The target is a DUF393 domain-containing protein from Acidipropionibacterium, possibly just one domain of it: MITVVPPEGLLLFDSDCGFCTACARWLSRRGARVVTRPLIAADTRALGVDAERALREIPLVGADGVVWGAEAIAGALISCPPPWRWAGRVIASAPVRPLAGRIYAWVARNRHRFPGGSEACRL

The starting design is a 90-residue minibinder: SEAEMFRRLAEIFERRAEAALERGDLAAFRLNYAMLEIVSEDFPEFEERRARLRRRYRRLAREQGEDPDASPAVLGMMDFMHRPLGFPAN

Computed backbone of the complex, before any changes:
């Protein structure tokens, strides 16, 4: 059970969400420096993470607090080497961030409509 | 404003979705319709406009031997996620 924020940051994904699991695996394969772990492997109270929100919106836990959703994905991408670092910076940019947030929110609300389930994982 | 930006985007994606239907391009329709649904979900003026596009899509999908009941928004988002980033299930 993880209780301490790693210095690289901690991305907590819902292992029952195929989209979230696939994103986490993809990020790891691309060299993301953030530590990626299933939400169930973390003590959310100790980490200061709202457990109910974490089931709806992916958190990235850092030294300065928690970011959510599209911002969490952007932060994870920024921890990758190029070219994915630049993609993360674009997503975090002021003109792109609202659209990226809207896309993330829609996918999160509609994940039950997508094929594939919690075992999207081989994590 | 942010709401005005999303309304403007919705009109663009609506026009692109209509053009895709006119040329019979289901894949292009699915991508643009998914974006339309995403940016316009909270705007009631787009509800009937989306429904009309879905009815036209169902007819075209049936004519081309595709499942007319499969959601074009879900199919479009799956295609979007697979194409630019190479996600296997994303």

The site is mostly helical. The target presents a hydrophobic strip running from Pro98 and Leu99 through Ile103 and Trp106 to Phe114 and Pro115, with Arg102, Arg109 and Arg113 alongside. Its Phe19, Cys23, Trp26 and Trp84 offer further nonpolar surface. The binder meets this site with helices 1, 2 and 4 and nearby loops. Nothing here is measured experimentally; the structures and binding effects are all computational predictions.

## Serine 71 to aspartate

Replacing the binder's serine 71 with aspartate leaves predicted binding unchanged relative to the parent, meaning the best design so far. This loop serine hydrogen-bonds to target Arg113, and aspartate makes a salt bridge instead. Elsewhere, binder Leu85 loses its backbone hydrogen bond to target Trp26. The charge pair brings no net gain, and serine stays.

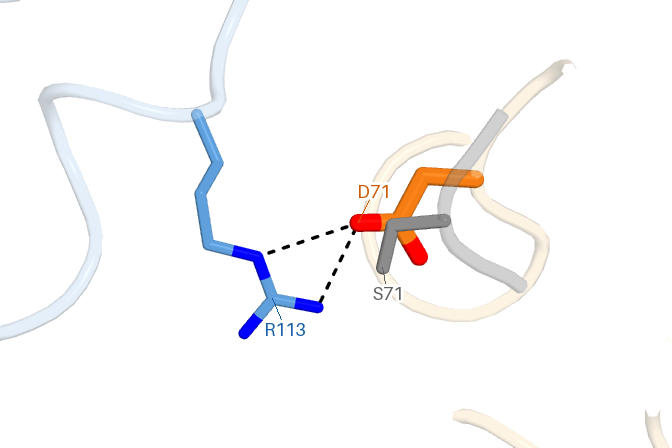
Serine 71 to aspartate beside target Arg113, with the old side chain in gray, the new one in orange and the target in blue. The close-ups each come from a single predicted structure, whose polar contacts are dashed; the text counts only contacts that most of the models share.

## Phenylalanine 6 to tryptophan

With phenylalanine 6 changed to tryptophan in helix 1, the modelled interface is about as good as before. Both rings lie against target Pro98, Leu99 and Arg102, so the larger one finds no new partner. Binder Phe87 picks up target Ala22, while binder Glu2 loses target Pro98. The parent is retained.

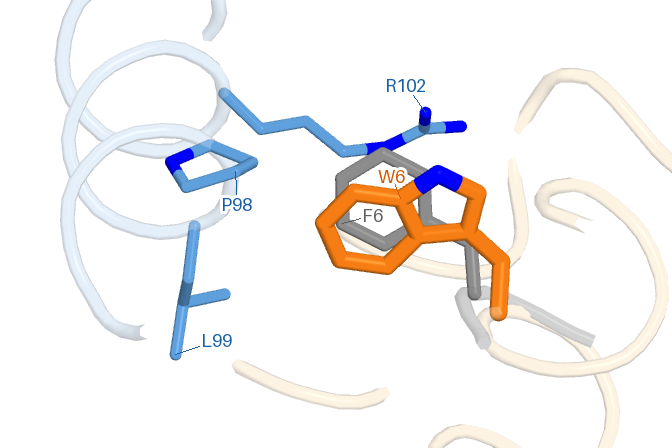
Phenylalanine 6 to tryptophan, with target Pro98, Leu99 and Arg102.

## Phenylalanine 6 to serine

Changing phenylalanine 6 to serine is predicted to destabilize the complex, and the mutant is dropped. It cannot be placed reliably on the target, so its contacts are unknown. A small hydroxyl side chain presumably cannot cover the surface that the ring occupies on target Pro98, Leu99 and Arg102.

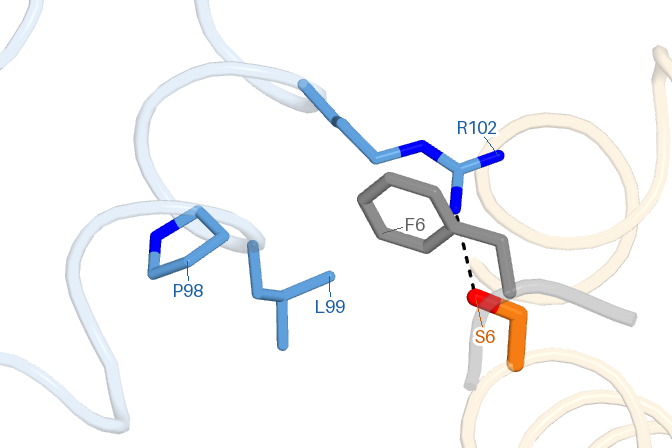
Phenylalanine 6 to serine, with target Pro98, Leu99 and Arg102.

## Methionine 35 to tyrosine

Predicted binding is reduced when methionine 35, in helix 2, becomes tyrosine. Methionine rests against target Ile103, whereas the mutant has no dependable bound arrangement. A rigid ring with a polar tip may fit poorly where a flexible chain can adapt. Methionine remains.

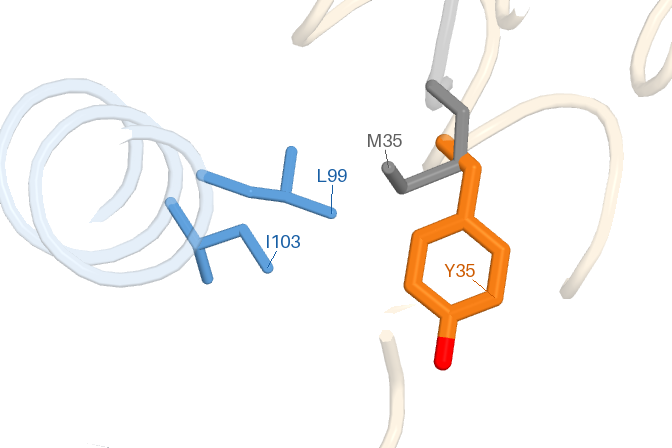
Methionine 35 to tyrosine, with target Leu99 and Ile103.

## Phenylalanine 6 to valine

The modelled interface deteriorates on changing phenylalanine 6 to valine, so the parent stands. The mutant's placement is too uncertain to read contacts from. Hydrophobicity alone seems insufficient here, perhaps because valine is too short to span target Pro98, Leu99 and Arg102 as either aromatic ring does.

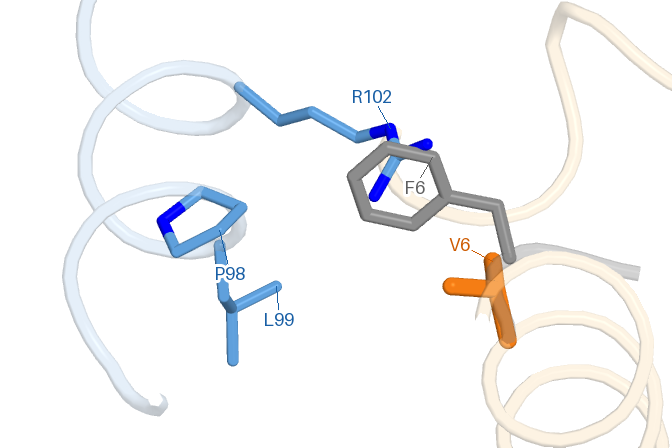
Phenylalanine 6 to valine, with target Pro98, Leu99 and Arg102.

## Valine 74 to leucine

In helix 4, valine 74 to leucine makes no appreciable difference to predicted binding. Leucine keeps valine's contacts with target Arg113 and Phe114 and also reaches Trp106. However, binder Glu37 loses its salt bridge to target Arg113, which may offset the extra packing. Valine is kept.

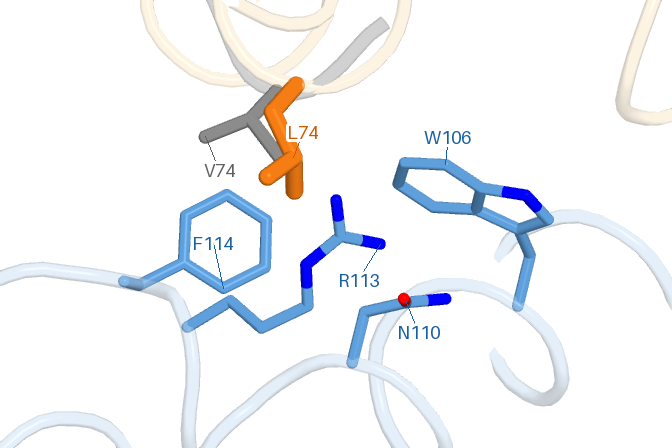
Valine 74 to leucine, with target Trp106, Asn110, Arg113 and Phe114.

## Isoleucine 38 to leucine

Isoleucine 38 to leucine, in helix 2, is predicted to destabilize the complex severely. Isoleucine nestles among target Arg102, Ile103 and Trp106, with a backbone hydrogen bond to Arg102. The mutant yields no trustworthy binding geometry and is discarded. Since these side chains are isomers, the likely issue is shape, with the position of the branch deciding the fit.

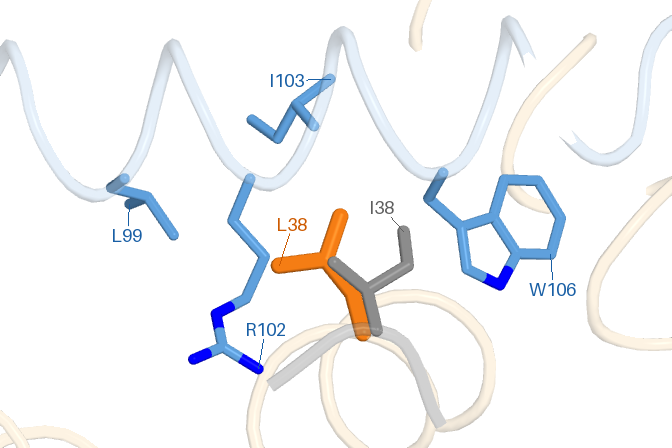
Isoleucine 38 to leucine, with target Leu99, Arg102, Ile103 and Trp106.

## Glutamate 2 to arginine

The modelled interface improves when glutamate 2, at the start of helix 1, becomes arginine. Both residues lean on target Pro98, and no new salt bridge appears, so the contacts do not explain why reversing the charge helps. This mutant becomes the parent.

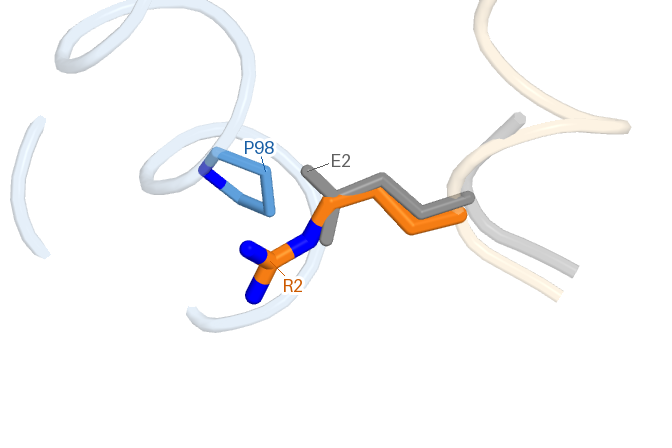
Glutamate 2 to arginine, with target Pro98.

## Valine 74 to alanine

Changing valine 74 to alanine reduces predicted binding, and the replacement is not kept. Alanine still touches target Arg113 and Phe114, but a lone methyl group probably buries less of them. Given that leucine is tolerated, the position appears to need at least valine's bulk.

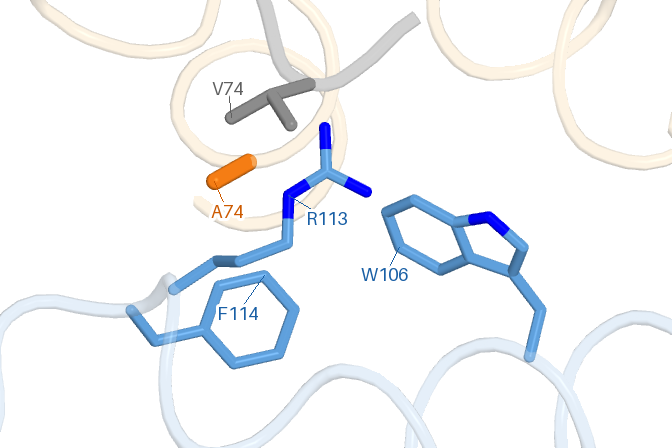
Valine 74 to alanine, with target Trp106, Arg113 and Phe114.

## Phenylalanine 6 to isoleucine

With phenylalanine 6 changed to isoleucine, the modelled interface deteriorates. The ring's packing against target Pro98, Leu99 and Arg102 is gone, and isoleucine finds no lasting partner. The binder shifts, its Val39 gaining a backbone hydrogen bond to target Arg102 and its Met35 leaving target Ile103. This again suggests that a broad aromatic face seats helix 1, and phenylalanine stays.

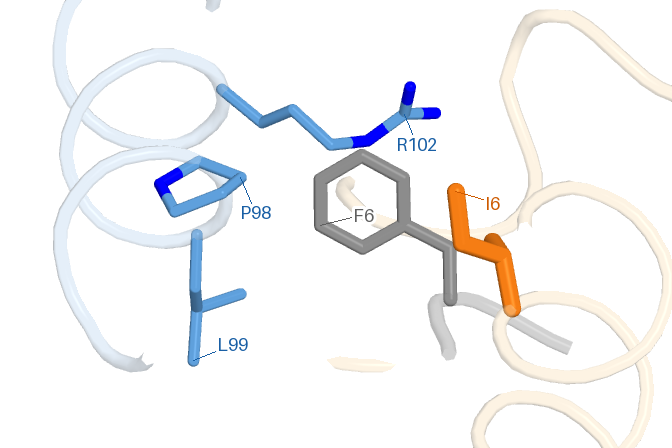
Phenylalanine 6 to isoleucine, with target Pro98, Leu99 and Arg102.

## Alanine 34 to isoleucine

Predicted binding is essentially unchanged by alanine 34 to isoleucine in helix 2. Alanine has no consistent contact with the target, whereas isoleucine reaches its Trp106. Next door, binder Met35 loses target Ile103, so one hydrophobic contact may simply be traded for another. The parent is retained.

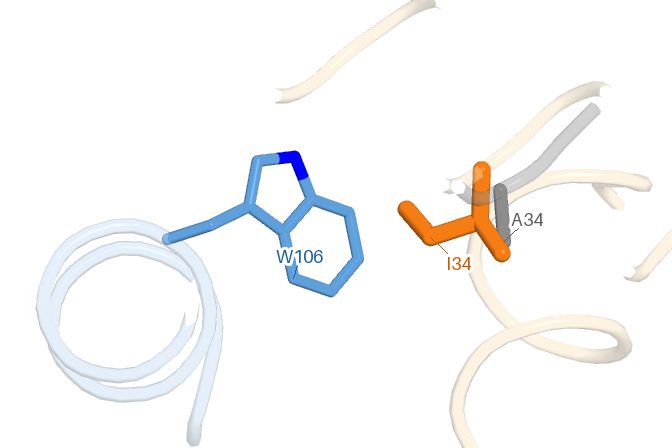
Alanine 34 to isoleucine, with target Trp106.

## Proline 84 to lysine

Replacing the binder's proline 84 with lysine, in helix 4, is predicted to stabilize the complex greatly. The contacts do not account for this. Proline only grazes the target's Trp84, and lysine has no persistent partner. Binder Met77 and Met81 even lose their packing against target Val107 and Phe114, respectively.

One plausible explanation lies in the backbone. Proline lacks an amide hydrogen and strains helices, so lysine may let this segment present binder Leu85 and Phe87 more favorably. The mutant, carrying both Arg2 and Lys84, becomes the parent.

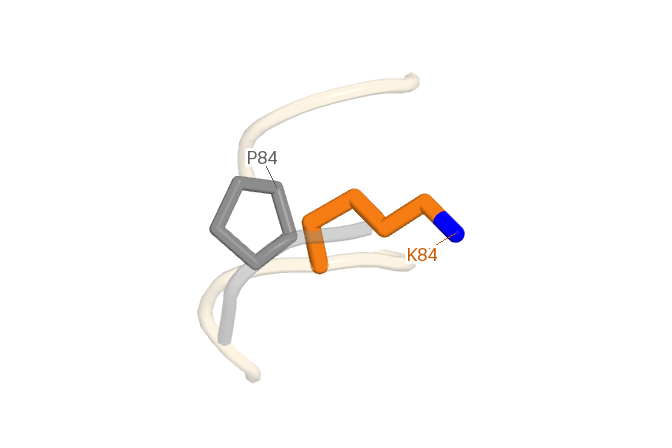
Proline 84 to lysine, with no target residue near enough to be drawn.

## Methionine 5 to valine

The modelled interface holds level when methionine 5, in helix 1, becomes valine. A glancing contact with target Pro98 disappears, while binder Met81 regains target Phe114. Position 5 appears peripheral, and the replacement is not carried forward.

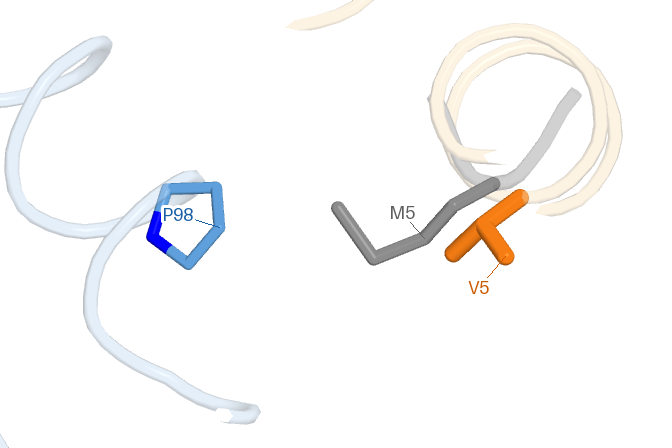
Methionine 5 to valine, with target Pro98.

## Glycine 86 to serine

Glycine 86 to serine, in the loop after helix 4, is predicted neither to stabilize nor to destabilize the complex. Glycine brushes target Trp26, Arg29 and Arg30, and serine stays in light touch with Trp26 and Arg30. Binder Phe87 gains target Ala22, apparently to little effect. Glycine stays.

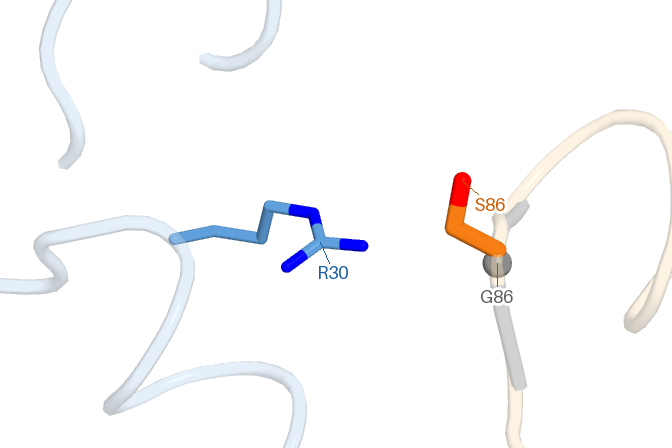
Glycine 86 to serine, with target Arg30.

## Leucine 9 to valine

Changing leucine 9 to valine in helix 1 leaves predicted binding about the same. Leucine only skims target Leu99, and the shorter valine makes no regular contact. Binder Ile38 also loses its backbone hydrogen bond to target Arg102, without evident cost. The parent stands.

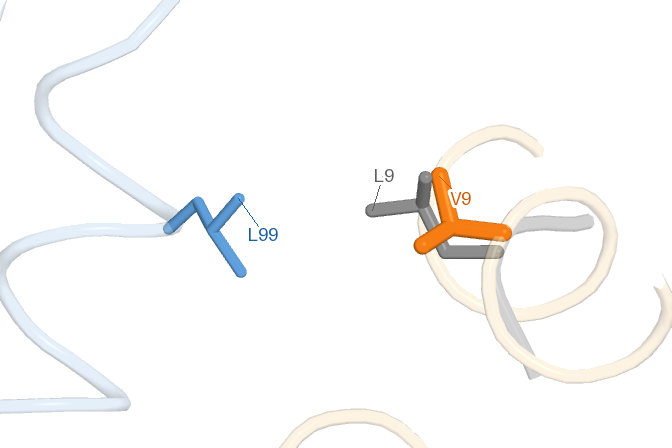
Leucine 9 to valine, with target Leu99.

## Serine 71 to asparagine

With serine 71 changed to asparagine, predicted binding is unchanged. The hydrogen bond to target Arg113 fades to a marginal contact, and binder Glu37 loses its hydrogen bond to target Trp106. Taken with the aspartate mutant, this suggests that the exact polar interaction here matters little. Serine is kept.

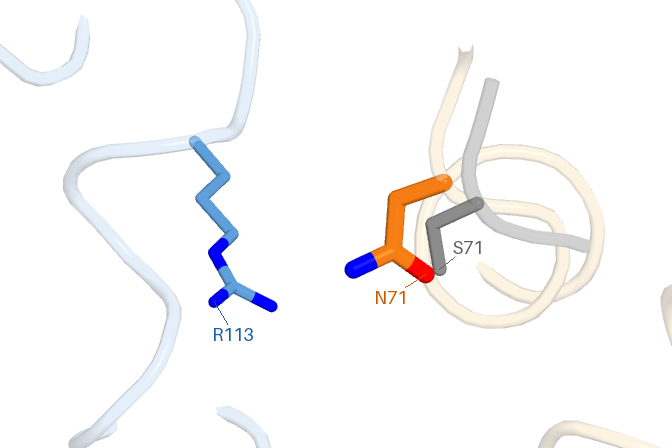
Serine 71 to asparagine, with target Arg113.

## What this target wants

The best design carries glutamate 2 to arginine and proline 84 to lysine. Its interface is modelled with confidence, and predicted binding is greatly improved over the start.

Its sequence is: SRAEMFRRLAEIFERRAEAALERGDLAAFRLNYAMLEIVSEDFPEFEERRARLRRRYRRLAREQGEDPDASPAVLGMMDFMHRKLGFPAN

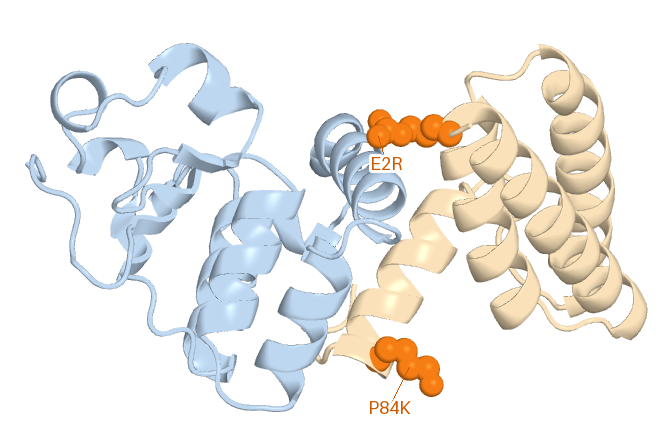
The whole final complex, with the target in pale blue, the binder in pale orange and the changed side chains, Arg2 and Lys84, as orange spheres.

The predictions favor a closely fitted hydrophobic face on the binder. That means an aromatic ring at position 6 over target Pro98, Leu99 and Arg102, isoleucine at 38 among target Arg102, Ile103 and Trp106, and valine or leucine at 74 against target Arg113 and Phe114. They also favor arginine at 2 and lysine in place of the helical proline at 84, though neither gain traces to a new contact.

In the final model, binder Ala73, Met77, Met78, Met81, Leu85 and Phe87 extend the nonpolar packing from target Trp106 and Phe114 to Phe19 and Trp26. Binder Glu41 and Asp42 pair with target Arg102, and Glu41 also with Arg109, while binder Glu37 hydrogen-bonds to target Trp106. These positions are not varied, so their preferences are inferred from contacts alone.

The predictions argue against small or beta-branched residues at binder position 6, tyrosine at 35, leucine at 38 and alanine at 74. Preserving the shape and bulk of the packed side chains appears to matter more than adding contacts around them.